The starting design is an antibody Fv set against nitrogen regulatory protein P-II. Binder residues carry the prefix HC (heavy chain) or LC (light chain), numbered sequentially along each chain, and residues without a prefix belong to the target. All structures and binding effects here are inferred by computation, not observed in experiments.

Target: MKKLVALNLELVVTIVDGGSGPDVIDITKGAGASGGTILHGRGAGVHDAGRFLGIEIEPEKDIVLTLVPESLTNKVLDALSVEMKLCQPGNGIAFVIDLDKVIGISKIAEYSKVVELDNLLDEDKR

Starting design: VH: EVQLVESGGGLVQPGRSLKLSCLASGSTSDIFSMKWIRQAPGKGLEWVASIFPNIDLTYYADTVKGRFTISRDNARNTLYLQMTSLRSEDTALYYCAALQGGTSPGGPQFWGPGTVVTVSS VL: EIVLTQSPTTMAASPGEKVTLNCLASSSVSYMTWYQQKSGASPKLWIYGTSKLASGVPNRFSGSGSGTSYSLAISSMEAEDVATYYCLHRSPNQKNTFGAGTKLELK

This is the structural model for those sequences.
């Protein structure tokens, strides 16, 4: 079994109110993404319920991780910005993490770059 | 505010087809998702189908998959449900419902009054 | 697939009584949504995100729960609260599940 490494992938991280994660998945799938992972988290910030008289009140958040080819990232961000109204305060944020190398992809998209891990190990010896 | 009005319900025999319509008006520019939800007489709510009009994505309940088709005409602000191979268990009040983006998670905020579909011999 | 079981099926309460309606999920879910439906009317969004009141919902209503067990509570029953209440869960693969409803009546 060849050890395949995918290149030119990015991770879109979308943080929205708890319960909205499935909407994020629908939006990203409509823009061409394969799917995503929803995590439950807590947020604190200037637009959250915040602290009251020293008592911490923290809103629940959904964090959606969406792996995309870098050629698709801007389409995904545009769809998220429009459909979730991310430019309005308190609706959430999305940001992109550049991924150097990805292993474990069960299906390789045509517009991602795939190399064998052994080829990368040879480059390191240069 | 979004207003929704369903039409096209009626009495049909099993195996026949019927097309429901839902006209949306008011503040329709922010609609994220539209849905058909039905309620059999004296029974609870059952989701039927969803459409996401800006991203061309549709979903169906297993009970209607392959028989019903949800679609939208953006020029007419109209949602459709094409129903085929109708069965007696499809008898229900059919609601059109809408979810506005950026407002609340987990379910539609706007509902029409419904249109009645009766499937009987 | 998630199944939502609401209990009781029917409940009667006198004005001023505390009311608790339950929704049990067949496996763990993160959030619950509730609808109120009065006889002859369309459903209204009532509680979302487990505990957040929709616009116009009186403060006597509250929602709570986690995991498999969720509830809608009314601190003091009023006549206008007579309705059927439905819980709803929307799962990541766009499966929409309603409970069968709890009919709340005035005693």
């Amino acid at each position: 079994m060849k050890k395949l490494v995918a290149l030119n992938l990015e991770l879109v991280v979308t943080i929205v109110d708890g319960g909205s994660g499935p909407d994020v998945i629908d939006i990203t799938k409509g823009a061409g993404a394969s799917g995503g992972t929803i995590l439950h988290g807590r947020g604190a910030g200037v637009h959250d319920a915040g602290r009251f008289l020293g008592i911490e009140i923290e809103p629940e958040k959904d964090i959606v991780l969406t792996l995309v080819p870098e050629s698709l990232t801007n389409k995904v961000l545009d769809a998220l910005s429009v459909e979730m109204k991310l430019c309005q305060p308190g609706n959430g944020i999305a940001f992109v993490i550049d991924l150097d190398k990805v292993i474990g992809i069960s299906k390789i998209a045509e517009y991602s770059k795939v190399v064998e891990l052994d080829n990368l190990l040879d480059e390191d010896k240069r | 505010e979004v207003q929704l009005v369903e039409s096209g319900g009626g009495l049909v025999q099993p195996g026949r087809s019927l097309k429901l319509s839902c006209l949306a008006s008011g503040s329709t520019s922010d609609i994220f998702s539209m849905k058909w939800i039905r309620q059999a007489p004296g029974k609870g709510l059952e989701w039927v189908a969803s459409i996401f009009p800006n991203i061309d994505l549709t979903y169906y309940a297993d009970t209607v998959k392959g028989r019903f088709t949800i679609s939208r005409d953006n020029a007419r602000n109209t949602l459709y449900l094409q129903m085929t191979s109708l069965r007696s268990e499809d008898t229900a009040l059919y609601y059109c419902a809408a979810l506005q983006g950026g407002t609340s998670p987990g379910g539609p905020q706007f509902w029409g009054p419904g249109t009645v579909v009766t499937v009987s011999s | 697939e998630i199944v939502l079981t609401q209990s009781p099926t029917t409940m009667a309460a006198s004005p001023g009584e505390k009311v608790t309606l339950n929704c049990l999920a067949s496996s763990s879910v993160s959030y619950m949504t509730w609808y109120q439906q009065k006889s002859g009317a369309s459903p209204k969004l009532w509680i979302y995100g487990t505990s957040k009141l929709a616009s116009g919902v009186p403060n006597r209503f509250s929602g709570s729960g986690s995991g498999t067990s969720y509830s809608l509570a009314i601190s003091s029953m009023e006549a206008e609260d007579v309705a059927t209440y439905y819980c709803l869960h929307r799962s990541p693969n766009q499966k929409n599940t309603f409970g069968a409803g709890t009919k709340l009546e005035l005693k």

The Fv sits over a target helix bearing D23 and D26 and a neighboring helix bearing E83. From CDR-H2, HC F52 rests against D26, HC Y59 hydrogen-bonds to D26 and K29, and HC N54 to E83. In CDR-H1, HC F32 lies against D23, I27 and E83, while HC D30 forms a salt bridge with K85. LC R90 pairs with D23 and D26, and LC Y31 hydrogen-bonds to H40 and D62.

## HC position 52

What does HC F52Y do in CDR-H2? It is predicted to be helpful, and the variant becomes the current lead.

Phenylalanine only packs against D26. Tyrosine hydrogen-bonds to D23 and D26 and packs against them, I27 and E83. Its hydroxyl plausibly lets the ring sit more comfortably among carboxylates. The pose also shifts: HC N54 and HC I55 gain backbone hydrogen bonds to E83 and HC S29 gains one to K85, while HC D30 loses its salt bridge.

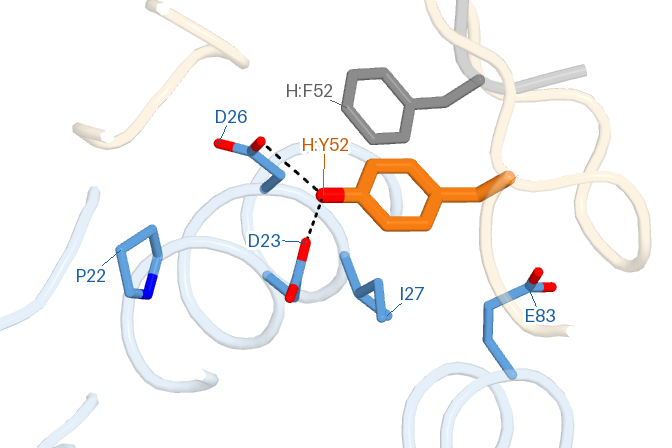
HC F52Y beside target P22, D23, D26, I27 and E83, with the old side chain gray, the new one orange and the target's residues blue. In every panel, a dashed line is a polar contact in that particular model; the text counts only contacts that most of the models share.

## HC positions 101 and 102

How do HC G101N and HC G102A fare together in CDR-H3? The pair is predicted to be harmless but no improvement, so the lead stays.

The glycines only graze the target around D17, G90 and N91. HC N101 finds no stable partner, and HC A102 packs against M84, while HC S104 leaves S20. The small gain and loss may cancel.

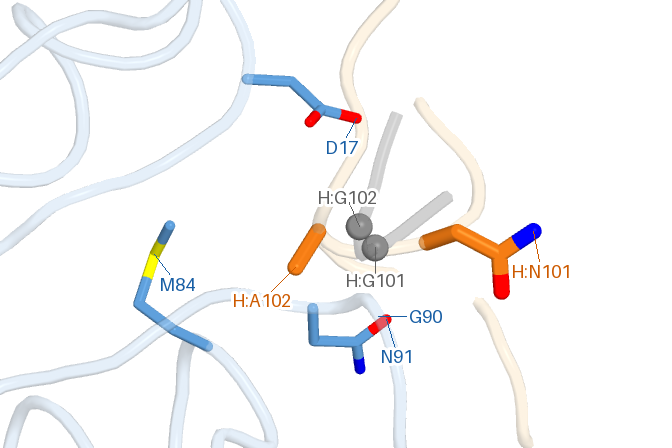
HC G101N and HC G102A with target D17, M84, G90 and N91.

## HC position 32

What follows from HC F32D in CDR-H1? The variant ranks far worse and is set aside.

In the lead, the ring lies against D23 and M84. With aspartate, no reliable pose emerges, so its contacts cannot be read. A likely cause is the loss of a broad packing surface, together with a new negative charge near D23 and E83.

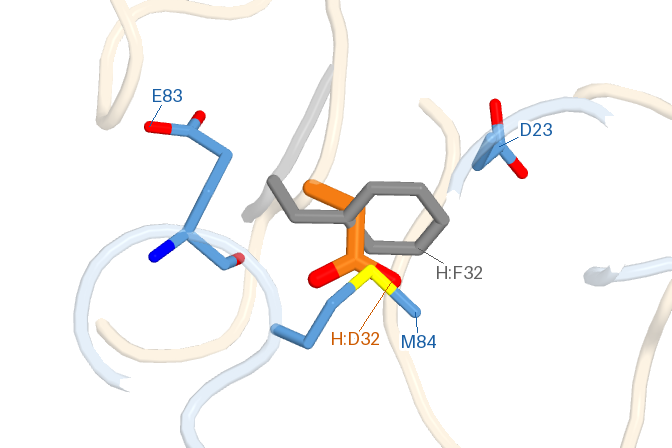
HC F32D, laid onto the earlier design's pose, with target D23, E83 and M84.

## LC positions 30 and 94

What happens when LC S30D in CDR-L1 is combined with LC Q94G in CDR-L3? The variant ranks better, and both substitutions enter the current lead.

LC D30 packs against and hydrogen-bonds to H40, as the serine did. LC G94 gives up glutamine's hydrogen bonds to D23 and D26, apart from a backbone bond to D26, and HC S104 leaves S20. These contacts do not explain the gain. Aspartate may suit the histidine, or glycine may ease the loop's fit, but neither can be credited alone.

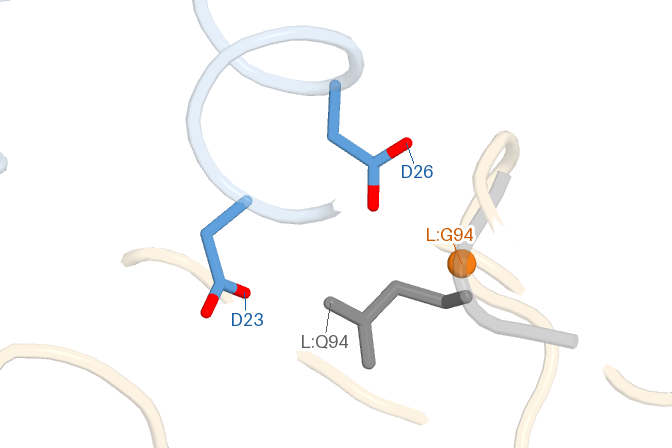
LC Q94G with target D23 and D26.

## HC position 29 and LC position 94

Where does HC S29E in CDR-H1, paired with LC G94L, leave the design? It ranks worse, and neither substitution is kept.

HC S29 only brushes K85 in this lead. Glutamate makes a backbone hydrogen bond to it, but no salt bridge. LC L94 retains the backbone bond to D26 and adds nothing with its side chain. The contacts show no clear cause, and this variant cannot separate the two effects.

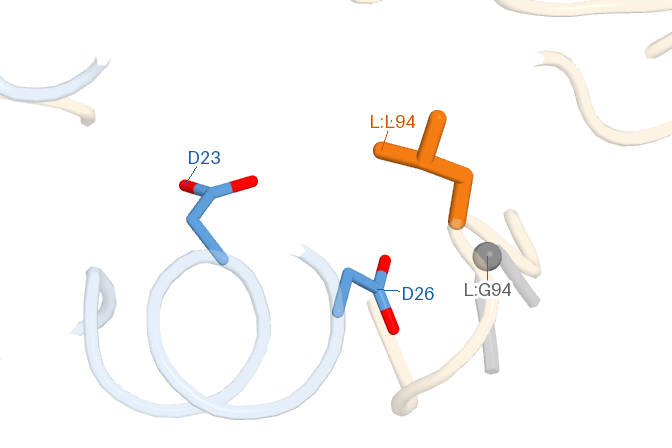
LC G94L with target D23 and D26.

## HC position 101

What comes of HC G101V? The substitution is predicted to be helpful and is carried forward in a new lead.

Glycine has no lasting contact here, whereas valine packs against M84 and N91. A compact hydrophobic side chain suits methionine's nonpolar surface, which may be why valine finds a place where the polar asparagine did not.

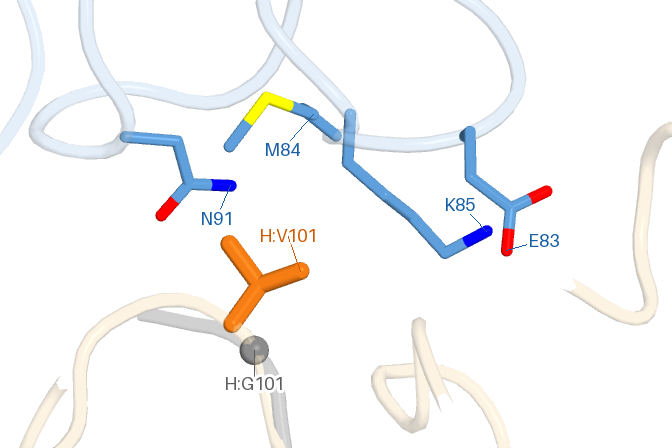
HC G101V with target E83, M84, K85 and N91.

## HC positions 53 and 105

How does the design respond to HC P53A in CDR-H2 plus HC P105R in CDR-H3? Together they are predicted to be harmful, so the lead keeps its prolines.

HC position 53 hardly reaches E83 with either residue. HC P105 packs against G19 and S20, but arginine settles on nothing. LC R90 loses its P22 packing and D26 salt bridge, and HC Y52 leaves E83. New contacts from LC R90 to the G19 backbone and from HC L57 to D26 apparently do not compensate. Either proline could be helping to hold its loop in shape.

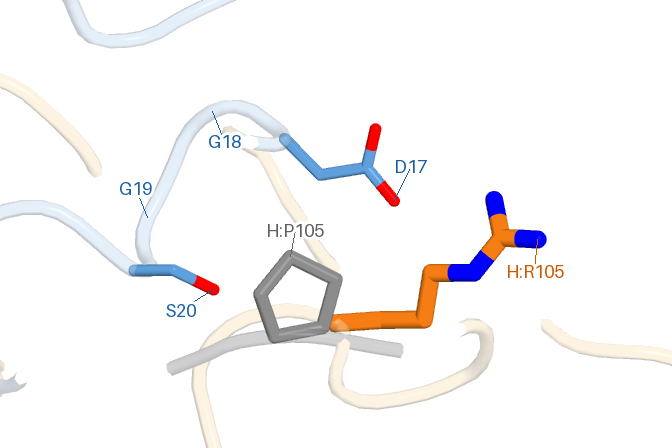
HC P105R with target D17, G18, G19 and S20.

## LC position 92

What is the effect of LC P92A in CDR-L3? It ranks far worse, and proline stays.

Proline packs against P22 and I25, while alanine reaches only I25. That is a modest loss of contact for so large a drop. Proline also restricts the backbone, so it may help position the loop that presents LC R90 and LC G94 to D26.

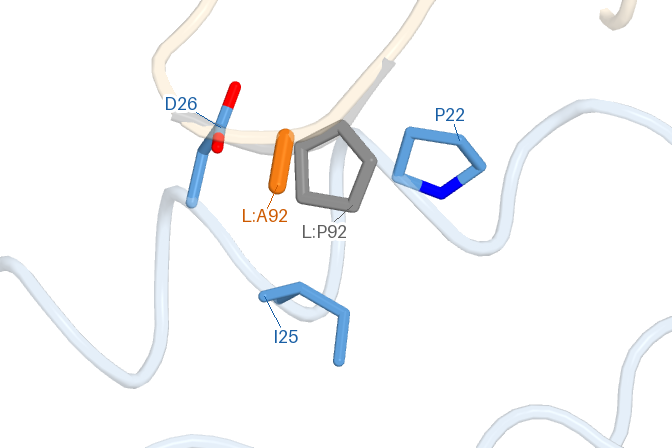
LC P92A with target P22, I25 and D26.

## HC position 52 and LC position 90

What if HC Y52R is made along with LC R90N? The combination is predicted to be very harmful and is dropped.

In the lead, HC Y52 hydrogen-bonds to D23 and D26, and LC R90 forms salt bridges with them. The variant yields no trustworthy pose. Arginine at the new position might seem to suit the acidic patch, but the aromatic ring and the established salt bridges disappear at once. Either loss could be responsible.

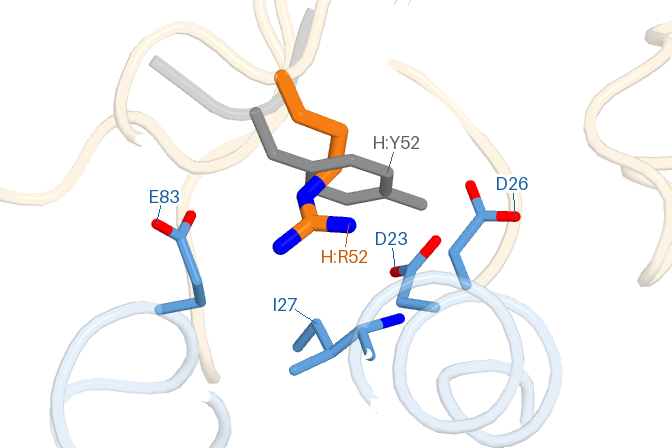
HC Y52R with target D23, D26, I27 and E83.

## HC position 103

How does HC T103R in CDR-H3 compare? It ranks about level with the lead, which is retained.

Threonine only skims D17, and arginine makes no consistent contact. An opposite charge nearby seems to offer little unless the side chains actually meet.

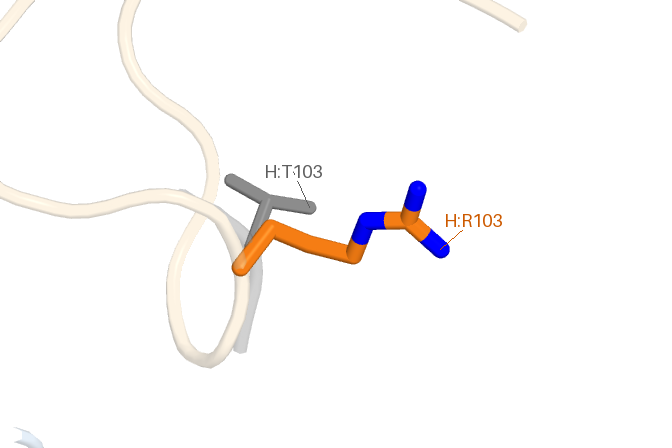
HC T103R, with no target residue close enough to be drawn.

## HC position 59

What does HC Y59N do in CDR-H2? The variant ranks far worse and goes no further.

Tyrosine packs against D26 and hydrogen-bonds to its backbone. Asparagine is also polar, but seems too short to do the same. HC Y52 loses its packing on E83, and HC N54 and HC I55 lose their backbone bonds to it, although HC D30 regains K85 and HC L57 meets D26. The tyrosine may therefore help seat the whole loop.

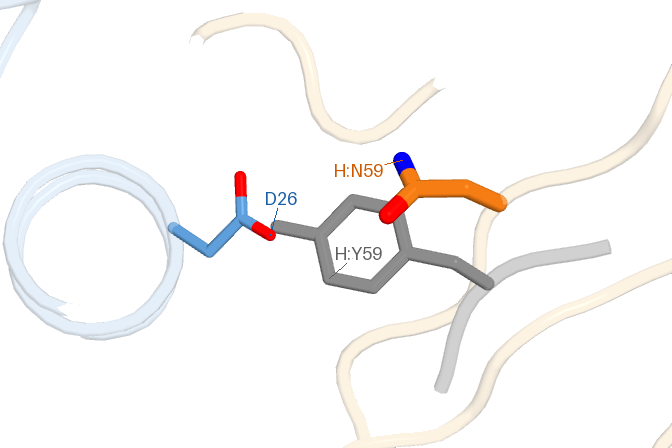
HC Y59N with target D26.

## LC position 94, threonine

How does LC G94T fare? It is predicted to be strongly harmful, so glycine remains.

Threonine keeps the backbone bond to D26 and adds packing against it. However, LC R90 loses its D26 salt bridge and its contact with P22. The branched side chain may crowd the loop, trading a valuable interaction for a minor one.

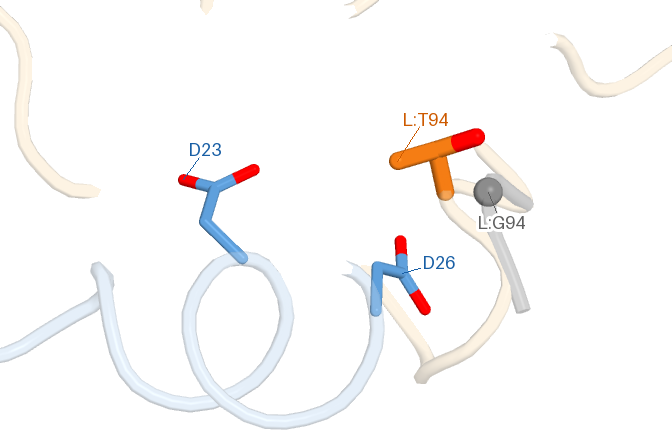
LC G94T with target D23 and D26.

## LC position 94, leucine

And LC G94L on its own? This variant ranks far worse than the current lead and is not kept.

Leucine holds no stable contact, and the backbone bond to D26 is gone. Along with the threonine result, this suggests that the position needs glycine's small size or backbone freedom. Leucine may also account for the earlier drop with HC S29E, though that involved a different lead.

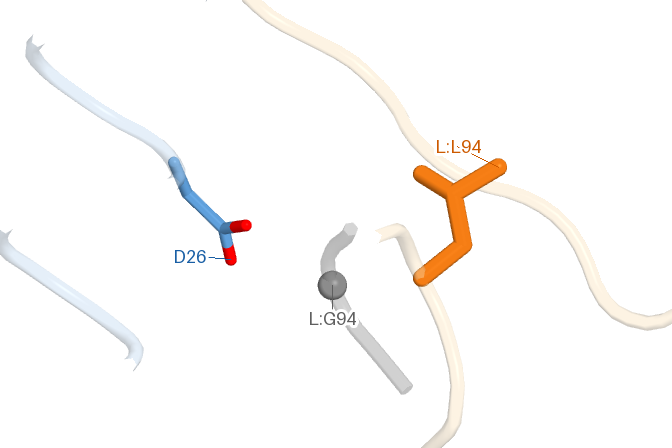
LC G94L with target D26.

## HC position 101, alanine

What results from HC V101A? It ranks worse, and valine stays.

Alanine packs against K85 instead of M84 and N91. HC D30 gains a hydrogen bond to Q88 and HC L57 meets D26, but LC R90 loses P22 and its D26 salt bridge. A methyl group is probably too small to occupy valine's place.

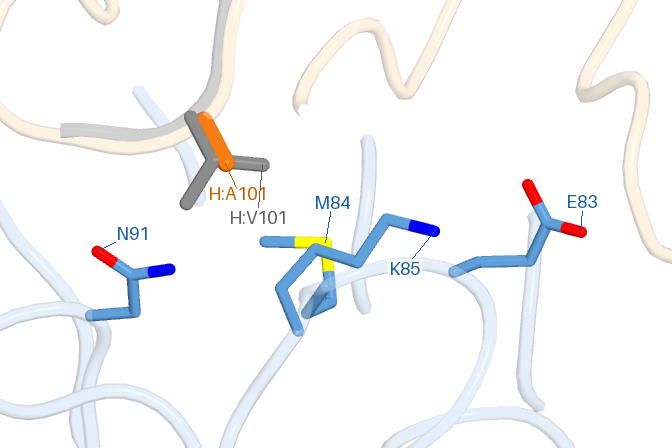
HC V101A with target E83, M84, K85 and N91.

## The final design

The best design carries HC F52Y, HC G101V, LC S30D and LC Q94G. It ranks far better than the start, and its interface is predicted with moderate confidence.

Final design: VH: EVQLVESGGGLVQPGRSLKLSCLASGSTSDIFSMKWIRQAPGKGLEWVASIYPNIDLTYYADTVKGRFTISRDNARNTLYLQMTSLRSEDTALYYCAALQVGTSPGGPQFWGPGTVVTVSS VL: EIVLTQSPTTMAASPGEKVTLNCLASSSVDYMTWYQQKSGASPKLWIYGTSKLASGVPNRFSGSGSGTSYSLAISSMEAEDVATYYCLHRSPNGKNTFGAGTKLELK

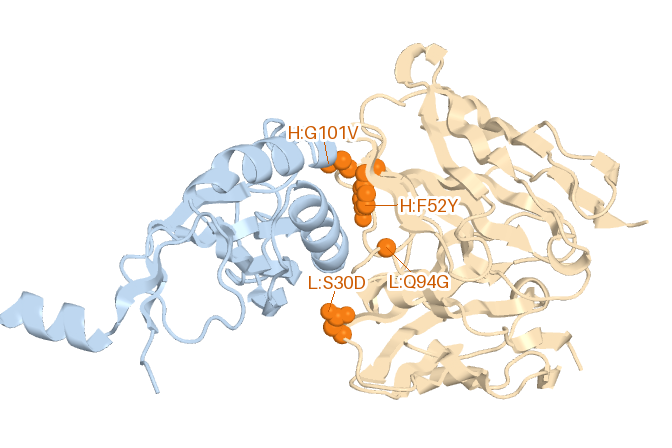
The whole final complex, with the target pale blue, the binder pale orange and the side chains that differ from the start as orange spheres.

## What this target wants

The predictions favor a binder centered on D23 and D26, with aromatic residues supplying both packing and hydrogen bonds. That means tyrosine at HC 52 and HC 59, and phenylalanine at HC 32. LC R90 provides the opposite charge, and several lower-ranking variants lose its D26 salt bridge, although it is never substituted alone.

Around this center, the predictions favor a compact hydrophobic valine at HC 101 against M84, proline at LC 92 against P22 and I25, and glycine at LC 94. CDR-H2 also holds E83, and LC D30 and LC Y31 engage H40, but their separate contributions are untested.

They disfavor replacing the aromatic rings with short polar or acidic side chains, adding bulk at LC 94, shrinking HC V101, and removing LC P92 or the HC P53 and HC P105 pair. Arginine placed in CDR-H3 without a partner brings no predicted benefit.